Side-chain swaps in a minibinder against a CBS-domain protein

The target was a putative signal-transduction protein with CBS domains, from Burkholderiales.

Target sequence: MKQTISSLMQRDVCSAGADDTLQTVESKMLARGLTWVPVVDESGAVLGVISSLDLLRFHADGKDAAKVCAWQICTYKPISVPPDASLSDVARLMVEAGIHHVVVMDGSAIKGVVSSLDFVKTFKD

Starting binder sequence: MTKKELLKVFKEFEKIHKEYLGIYKEYAKEYKKNPNLPGNLEEARELYKQAIKRDEEAIKEYKKVQ

Predicted starting complex, target first:
């Protein structure tokens, strides 16, 4: 029986609200040791994602993180997978897209997040 | 996934993390050139240090399992 991505995903997802300032987003990411967060609206639906790279580009432009909201800079329509996607299919997707994180979604609802490092768990057996 | 399939994937994940690491290091050089960036220097500095650390640790983990 194939394992699904739901067996690897991190269910405790730290997300940013669309109206959070980038200063707030940075604080969440630094406090949690994250390099990537989904951005959600008031209903919990995913709008996009913000990465450390996005924030680094933002800061290189000299702009004020206290004056810009997450919705203004997030990458919309993030690459996502359903919870029943196979491990092989998700790994291939991540390799082909050149990404090390994906959102696991059921419709518009976040169910979890998977990093490339999560696949190391399957190597134990 | 078989262990053989996982090892192939891990090599590709390592390449991805090395590419990101290179990008973060280039931004780190840009911040060193501009030490007086208003209001954002410390946060930017901590952010790219964290990103570099995460990518270096990921590369290290993939090397351990290969």
């Amino acid at each position: 029986m194939k394992q699904t991505i739901s067996s690897l995903m991190q269910r405790d997802v730290c997300s940013a609200g669309a109206d959070d300032t980038l200063q707030t987003v940075e604080s969440k990411m630094l406090a949690r040791g994250l390099t990537w967060v989904p951005v959600v609206d008031e209903s919990g639906a995913v709008l996009g994602v913000i990465s450390s790279l996005d924030l680094l580009r933002f800061h290189a432009d000299g702009k004020d993180a206290a004056k810009v909201c997450a919705w203004q800079i997030c990458t919309y329509k993030p690459i996502s997978v359903p919870p029943d996607a196979s491990l092989s299919d998700v790994a291939r997707l991540m390799v082909e897209a050149g990404i090390h994180h994906v959102v696991v979604m059921d419709g518009s609802a976040i169910k979890g997040v998977v990093s490339s490092l999560d696949f190391v768990k399957t190597f134990k057996d | 996934m078989t262990k053989k399939e996982l090892l192939k994937v891990f090599k590709e994940f390592e390449k991805i993390h090395k590419e990101y690491l290179g990008i973060y290091k280039e931004y780190a050089k840009e911040y060193k050139k501009n030490p007086n960036l208003p209001g954002n220097l410390e946060e930017a500095r901590e952010l790219y240090k964290q990103a570099i650390k995460r990518d270096e640790e990921a590369i290290k983990e993939y090397k351990k399992v290969q």

All structures, and every judgment of a swap's effect on binding, were computed rather than measured.

The first variant changed the binder by F13L, in helix 1, where Phe13 had nestled among the target's Ala91, Met94, Val95, Ser116 and Phe119. What followed was a large predicted impairment of binding. The variant could not be placed reliably on the target, perhaps because leucine was too small to fill this mostly hydrophobic pocket. The starting design remained the current lead.

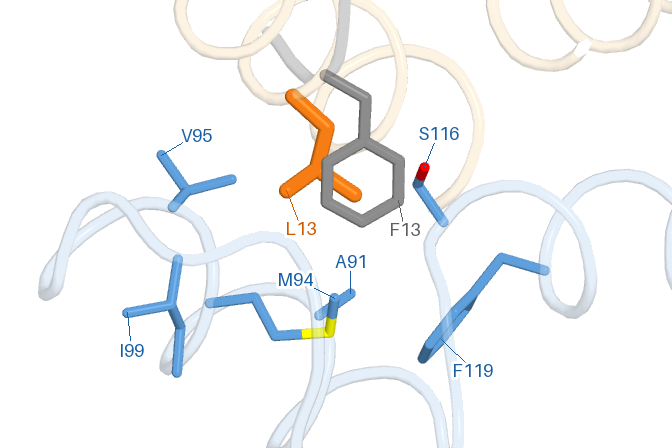
F13L, with the old side chain in gray, the new one in orange, and target residues including Ala91, Met94, Val95 and Phe119 in blue. Here and below, any dashes link polar atoms that lie close in one sampled model; only those that persist from model to model count as bonds in the text.

The swap E43S replaced a helix 2 glutamate that lay near the target's like-charged Glu26. In the evaluation, it hurt predicted binding severely. No dependable model of the complex emerged. Removing a repulsion would ordinarily help, so the contacts did not explain this result.

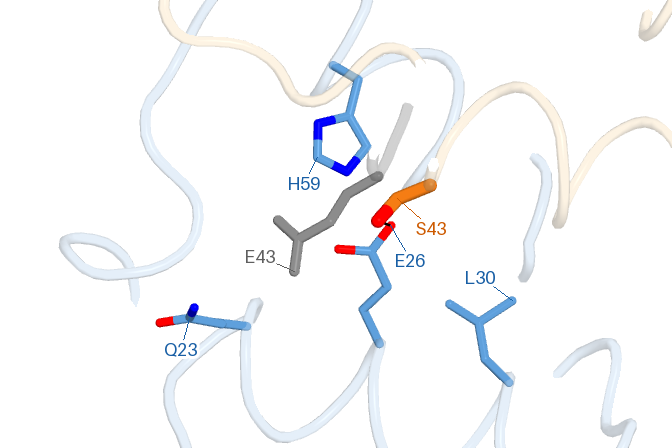
E43S beside the target's Gln23, Glu26, Leu30 and His59.

In helix 1, L7M altered a leucine that rested against the target's Phe123. The swap was expected to weaken the complex greatly, and it left the binder's placement uncertain. Flexible methionine may have fitted less well than branched leucine, though so modest a contact hardly accounted for the size of the loss.

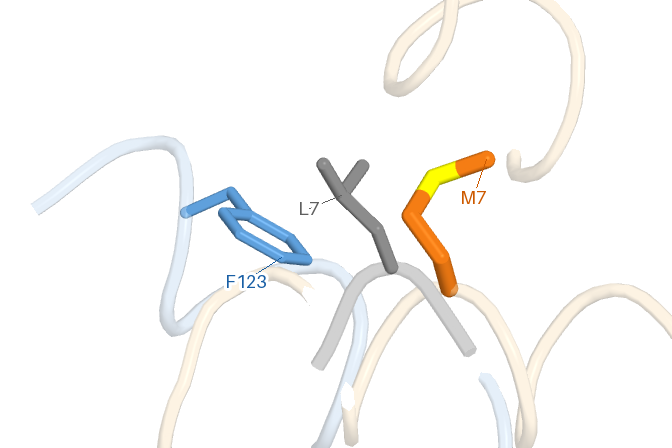
L7M next to the target's Phe123.

The next variant carried Y62F in helix 2. The binder's Tyr62 had lain against the target's Ser116, Leu117 and Val120, hydrogen bonding to Ser116 and to the backbone of Ser116 and Leu117. The prediction was a far more potent binder. Phe62 kept the same packing without the hydrogen bonds, suggesting that those bonds had not repaid the cost of taking the hydroxyl out of water. This variant became the current lead.

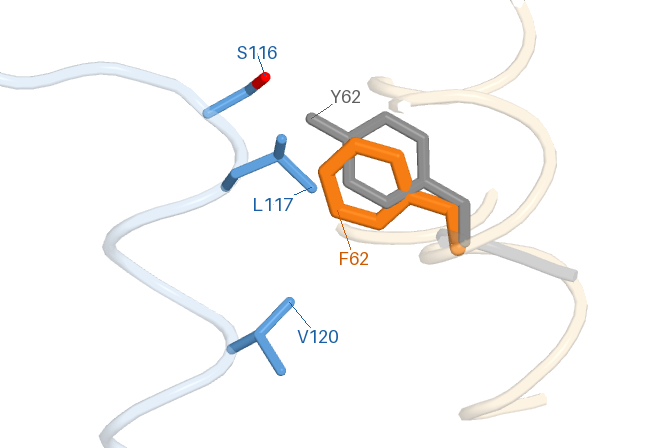
Y62F with the target's Ser116, Leu117 and Val120.

The binder was then changed by E46D and D55G, both in helix 2. Its Glu46 had touched the target's Leu30, while its Asp55 only grazed the target's His100. A large impairment of computed binding followed. Asp46 still reached Leu30, but Gly55 made no lasting contact and the binder shifted. Its Tyr20 gained the target's Leu53, while its Tyr31 lost a hydrogen bond to the target's Leu56, and its Leu47 and Gln50 lost some packing. Glycine may have loosened the helix, although this variant did not separate the swaps. Neither was kept.

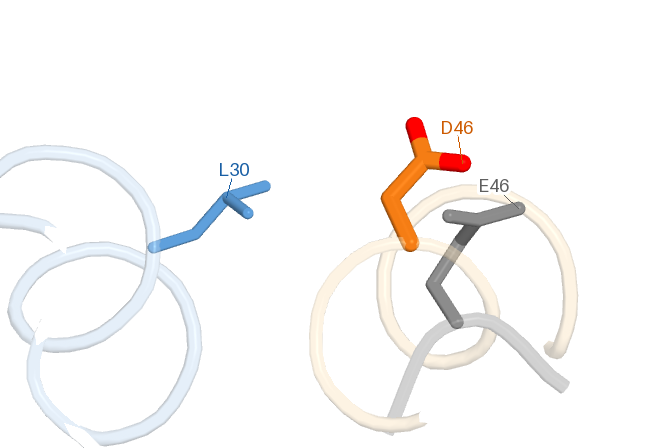
E46D beside the target's Leu30.

I23K and E30F came together in helix 1, where Ile23 had leaned on the target's Leu53 and Glu30 had no consistent partner. When evaluated, the pair helped predicted binding. Lys23 still met Leu53, and Phe30 reached the target's Ala60; the binder's Tyr20 and Tyr31 also gained packing on Leu53 and Ala60, respectively. Plausibly, lysine's hydrocarbon stem stood in for isoleucine while the new ring widened the nonpolar surface, but neither swap could be credited alone. Both entered the current lead.

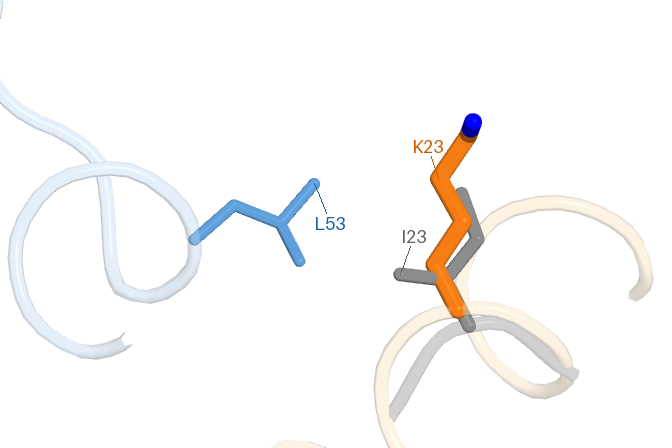
I23K against the target's Leu53.

Another variant combined Y27G and A44F. In helix 1, Tyr27 had covered the target's Leu53, Leu56 and Arg57; in helix 2, Ala44 had touched the target's His59. Together the swaps were expected to weaken the complex. Phe44 spread across the target's Glu26, Leu55, Leu56 and His59, but Gly27 scarcely reached Leu56, and the binder's Tyr24, Tyr31 and Leu47 each lost packing. The added ring probably could not make up for the missing one, or itself crowded its neighbors. The pair was dropped.

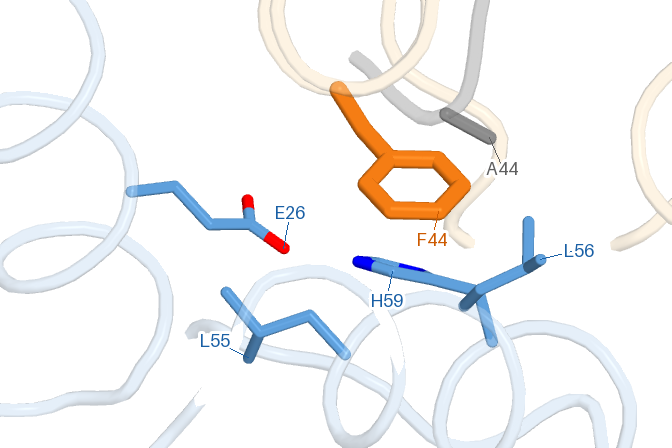
A44F among the target's Glu26, Leu55, Leu56 and His59.

F13S and R54L were tried next. The binder's Phe13 had occupied the pocket around the target's Met94 and Phe119, and its Arg54, in helix 2, had touched the target's Thr35 and hydrogen bonded to the Gly33 backbone. The pair was predicted to render the binder far less potent than the current lead. No trustworthy arrangement was found. Small, polar serine likely left the pocket empty, though R54L may have contributed.

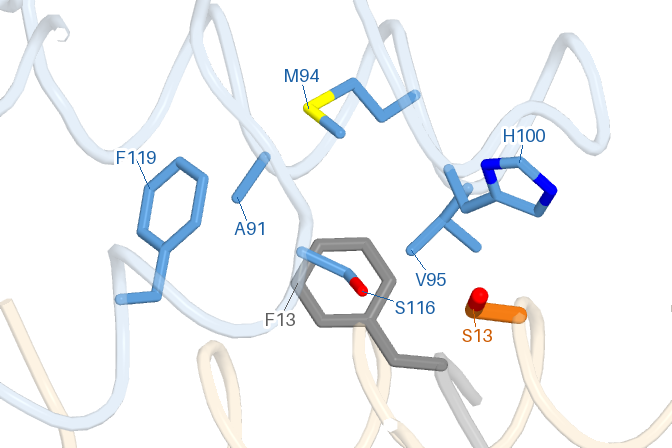
F13S, overlaid on the earlier design's pose, with target residues including Ala91, Met94, Val95 and Phe119.

The binder was next changed by F10L and R54M. Its Phe10, in helix 1, had contacted the target's Phe119, Val120 and Phe123, and its Arg54 the target's Gly33 and Thr35. No net effect on modelled binding followed. Leu10 retained Val120 and Phe123, while Met54 gave up the hydrogen bond and lay along the target's Gly33, Leu34 and Thr35. Both swaps may have been mild, or their effects may have cancelled. The current lead stood.

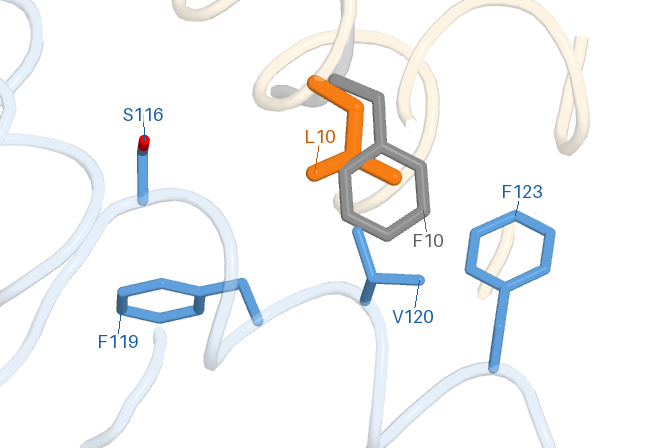
F10L near the target's Ser116, Phe119, Val120 and Phe123.

E46K reversed the charge of the binder's Glu46, which rested on the target's Leu30. On evaluation, it neither helped nor hurt predicted binding appreciably, and it was not kept. Lys46 maintained the contact, which suggested that Leu30 relied on the side chain's carbon stem more than on its charged tip.

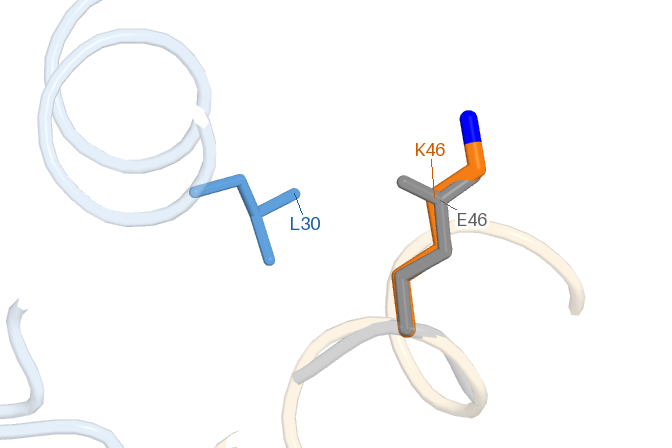
E46K beside the target's Leu30.

F13Q was paired with L47K. The binder's Phe13 had sat in its pocket by the target's Met94 and Phe119, and its Leu47, in helix 2, among the target's Glu26, Leu30, Leu55 and Leu56. These swaps were expected to weaken the complex drastically. The modelling gave no reliable binding geometry. Each swap put a polar group into largely nonpolar surroundings, so either could have been responsible, and both were discarded.

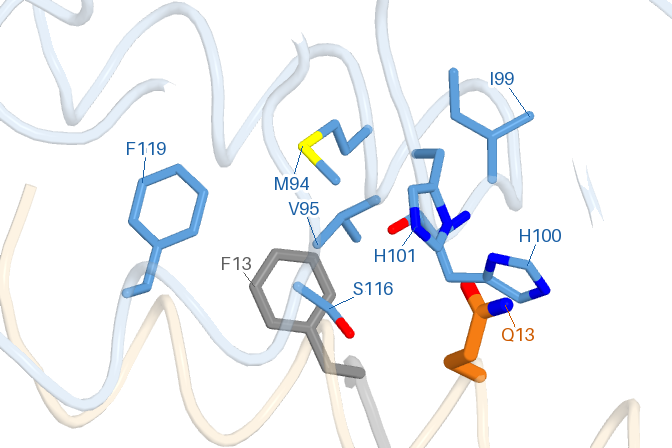
F13Q, overlaid on the earlier design's pose, with target residues including Met94, Val95, Ser116 and Phe119.

Y31F removed the hydroxyl from Tyr31 in helix 1, which had touched the target's Leu56, His59 and Ala60 and hydrogen bonded to the backbone of Leu56 and Ala60. The variant was predicted to be about as potent as the current lead, which stayed in place. Phe31 held only His59 and Ala60, so the hydrogen bonds apparently brought little net benefit.

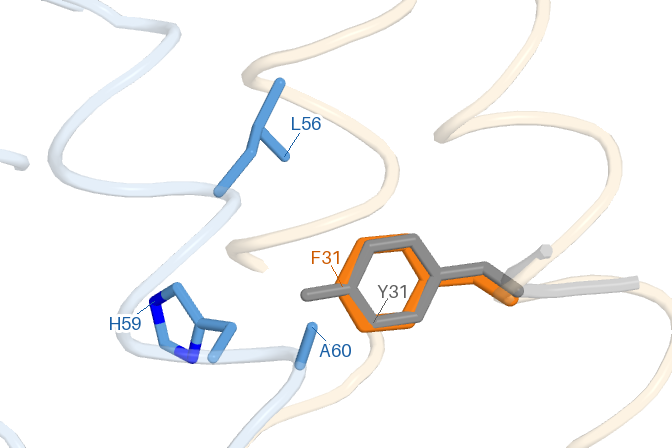
Y31F with the target's Leu56, His59 and Ala60.

A58W changed the binder at a helix 2 alanine that abutted the target's Leu117. What followed was an impairment of predicted binding. Trp58 met the target's Ser116, Leu117 and Val120 and hydrogen bonded to Ser116, but the binder's Met1, Leu6 and Ile16 lost the target's Leu87, Thr122 and Ile99, respectively. The bulky ring may have won local contacts by levering helix 1 away. Alanine was retained.

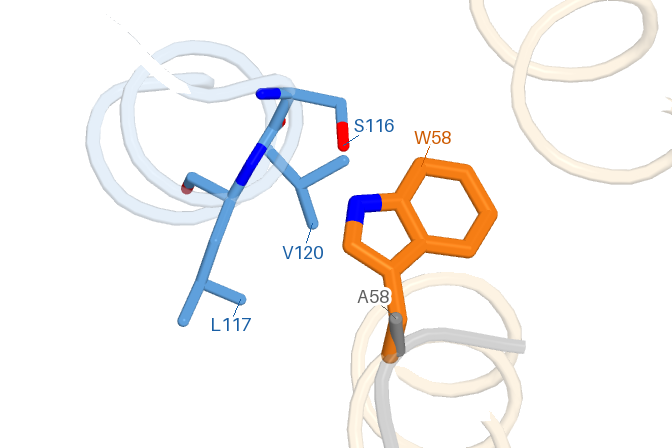
A58W against the target's Ser116, Leu117 and Val120.

Binding was then evaluated for E46D with E61I, at helix 2 glutamates that touched the target's Leu30 and Leu117, respectively. The pair made little difference to the prediction and was not carried forward. Asp46 and Ile61 kept those partners, though the binder's Val65 lost the target's Phe123. Since aspartate appeared tolerable here, D55G became the likelier cause of the earlier loss with E46D and D55G.

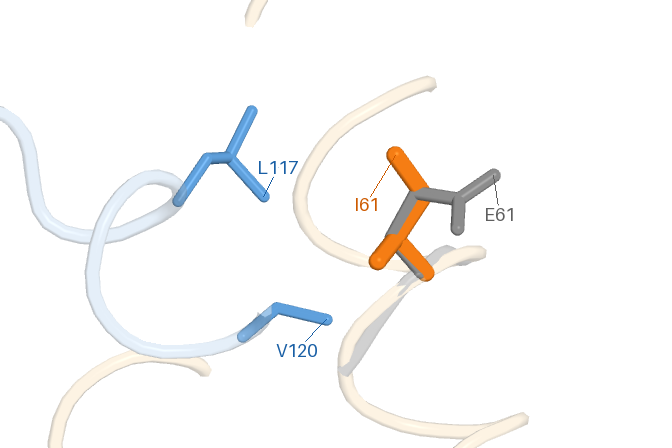
E61I near the target's Leu117 and Val120.

The next variant joined Y31F with L41T. The binder's Tyr31 had engaged the target's Leu56, His59 and Ala60, whereas its Leu41, in the loop between the helices, had no persistent target contact. The combination was expected to strengthen the complex. Phe31 lay against His59 and Ala60, and Thr41 merely brushed His59. Nearby, the binder's Leu37 reached Ala60, its Gly39 backbone hydrogen bonded to His59, and its Glu43 met the target's Leu30. Because Y31F alone had been neutral, L41T, by itself or with Phe31, probably let the loop settle against the target. This variant became the current lead.

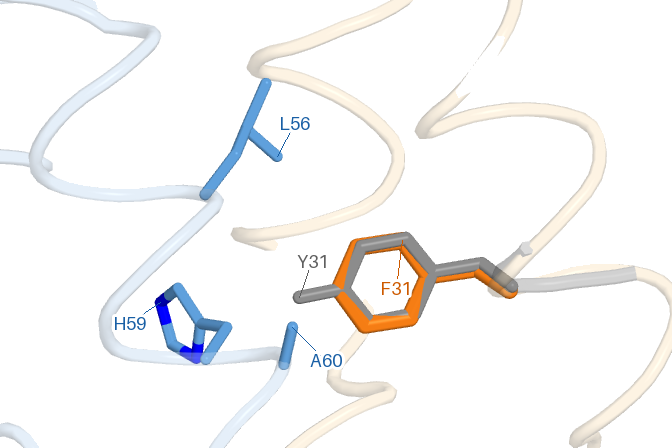
Y31F beside the target's Leu56, His59 and Ala60.

H17E replaced a helix 1 histidine that had rested on the target's His100 and hydrogen bonded to its Ser116. The swap left the binder's predicted potency about equal to that of the current lead. Glu17 hydrogen bonded to both residues, while the binder's Arg54 lost its bond to the target's Gly33. Either polar side chain seemed to suit this site, and histidine stayed.

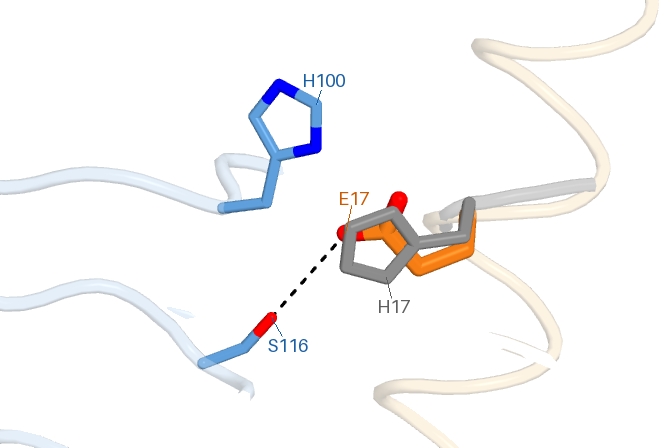
H17E with the target's His100 and Ser116.

The binder was also changed by Y20I and G39H. In helix 1, Tyr20 had touched the target's Leu53 and His100 and hydrogen bonded to its Gly98 backbone; in the loop, Gly39 had bonded to the target's His59. There was no net effect on computed binding. Ile20 retained only His100, while His39 kept the backbone bond and added the target's Gly62, Lys63 and Asp64. Gains in the loop may have offset losses in the helix. Neither swap was adopted.

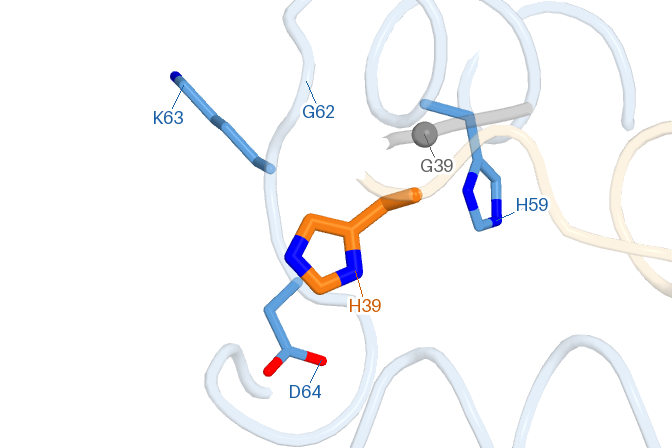
G39H near the target's His59, Gly62, Lys63 and Asp64.

L6V was combined with R54K. The binder's Leu6, in helix 1, had contacted the target's Thr122 and Phe123, and its Arg54 the target's Gly33 and Thr35. The swaps were expected to leave the strength of the complex essentially unchanged. Val6 kept Phe123, although the binder's Leu7 and Val65 lost it, and Lys54 preserved the hydrogen bond to Gly33. These conservative replacements presumably retained enough of the original chemistry, but the current lead stood.

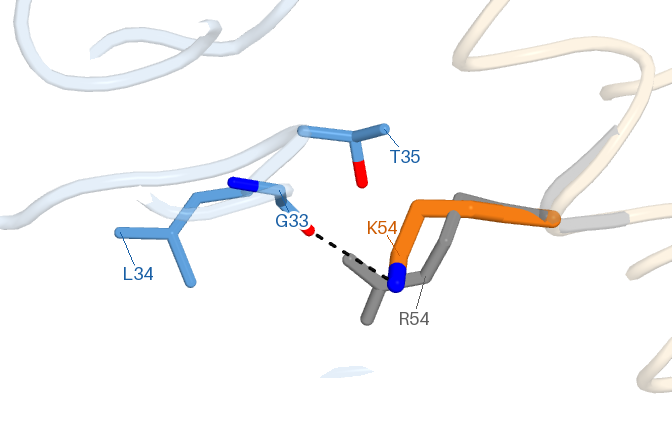
R54K beside the target's Gly33, Leu34 and Thr35.

The best design overall carried I23K, E30F, Y31F, L41T and Y62F, and was predicted to bind far better than the start, in a confidently modelled complex.

Its sequence: MTKKELLKVFKEFEKIHKEYLGKYKEYAKFFKKNPNLPGNTEEARELYKQAIKRDEEAIKEFKKVQ

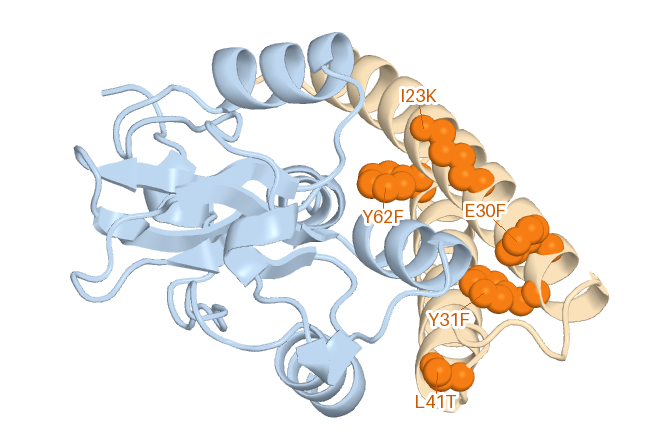
The whole final complex, with the target in pale blue, the binder in pale orange, and side chains that differ from the start as orange spheres.

The predictions favored a binder that covered the target's nonpolar patches with well-fitted hydrophobic side chains. They preferred phenylalanine at binder position 13, in the pocket by the target's Met94 and Phe119, and phenylalanine over tyrosine at position 62, against the target's Leu117 and Val120. They also supported keeping the binder's Leu7 by the target's Phe123, its small Ala58 by the target's Leu117 and, for unclear reasons, its Glu43. Evidence from paired swaps favored rings at binder positions 27, 30 and 31 along the target helix bearing Leu53 and Ala60, leucine at 47, and threonine at loop position 41.

Binder position 17 accepted either histidine or glutamate as a hydrogen-bonding partner, and position 46 accepted either charge. Positions 6, 10, 20, 39, 54 and 61 tolerated certain replacements within pairs. The predictions argued against smaller or polar residues at 13, methionine at 7 and bulk at 58, and, less certainly, against a charge at 47 or glycine within the helices. On the whole, they rewarded snug nonpolar packing more consistently than additional hydrogen bonds.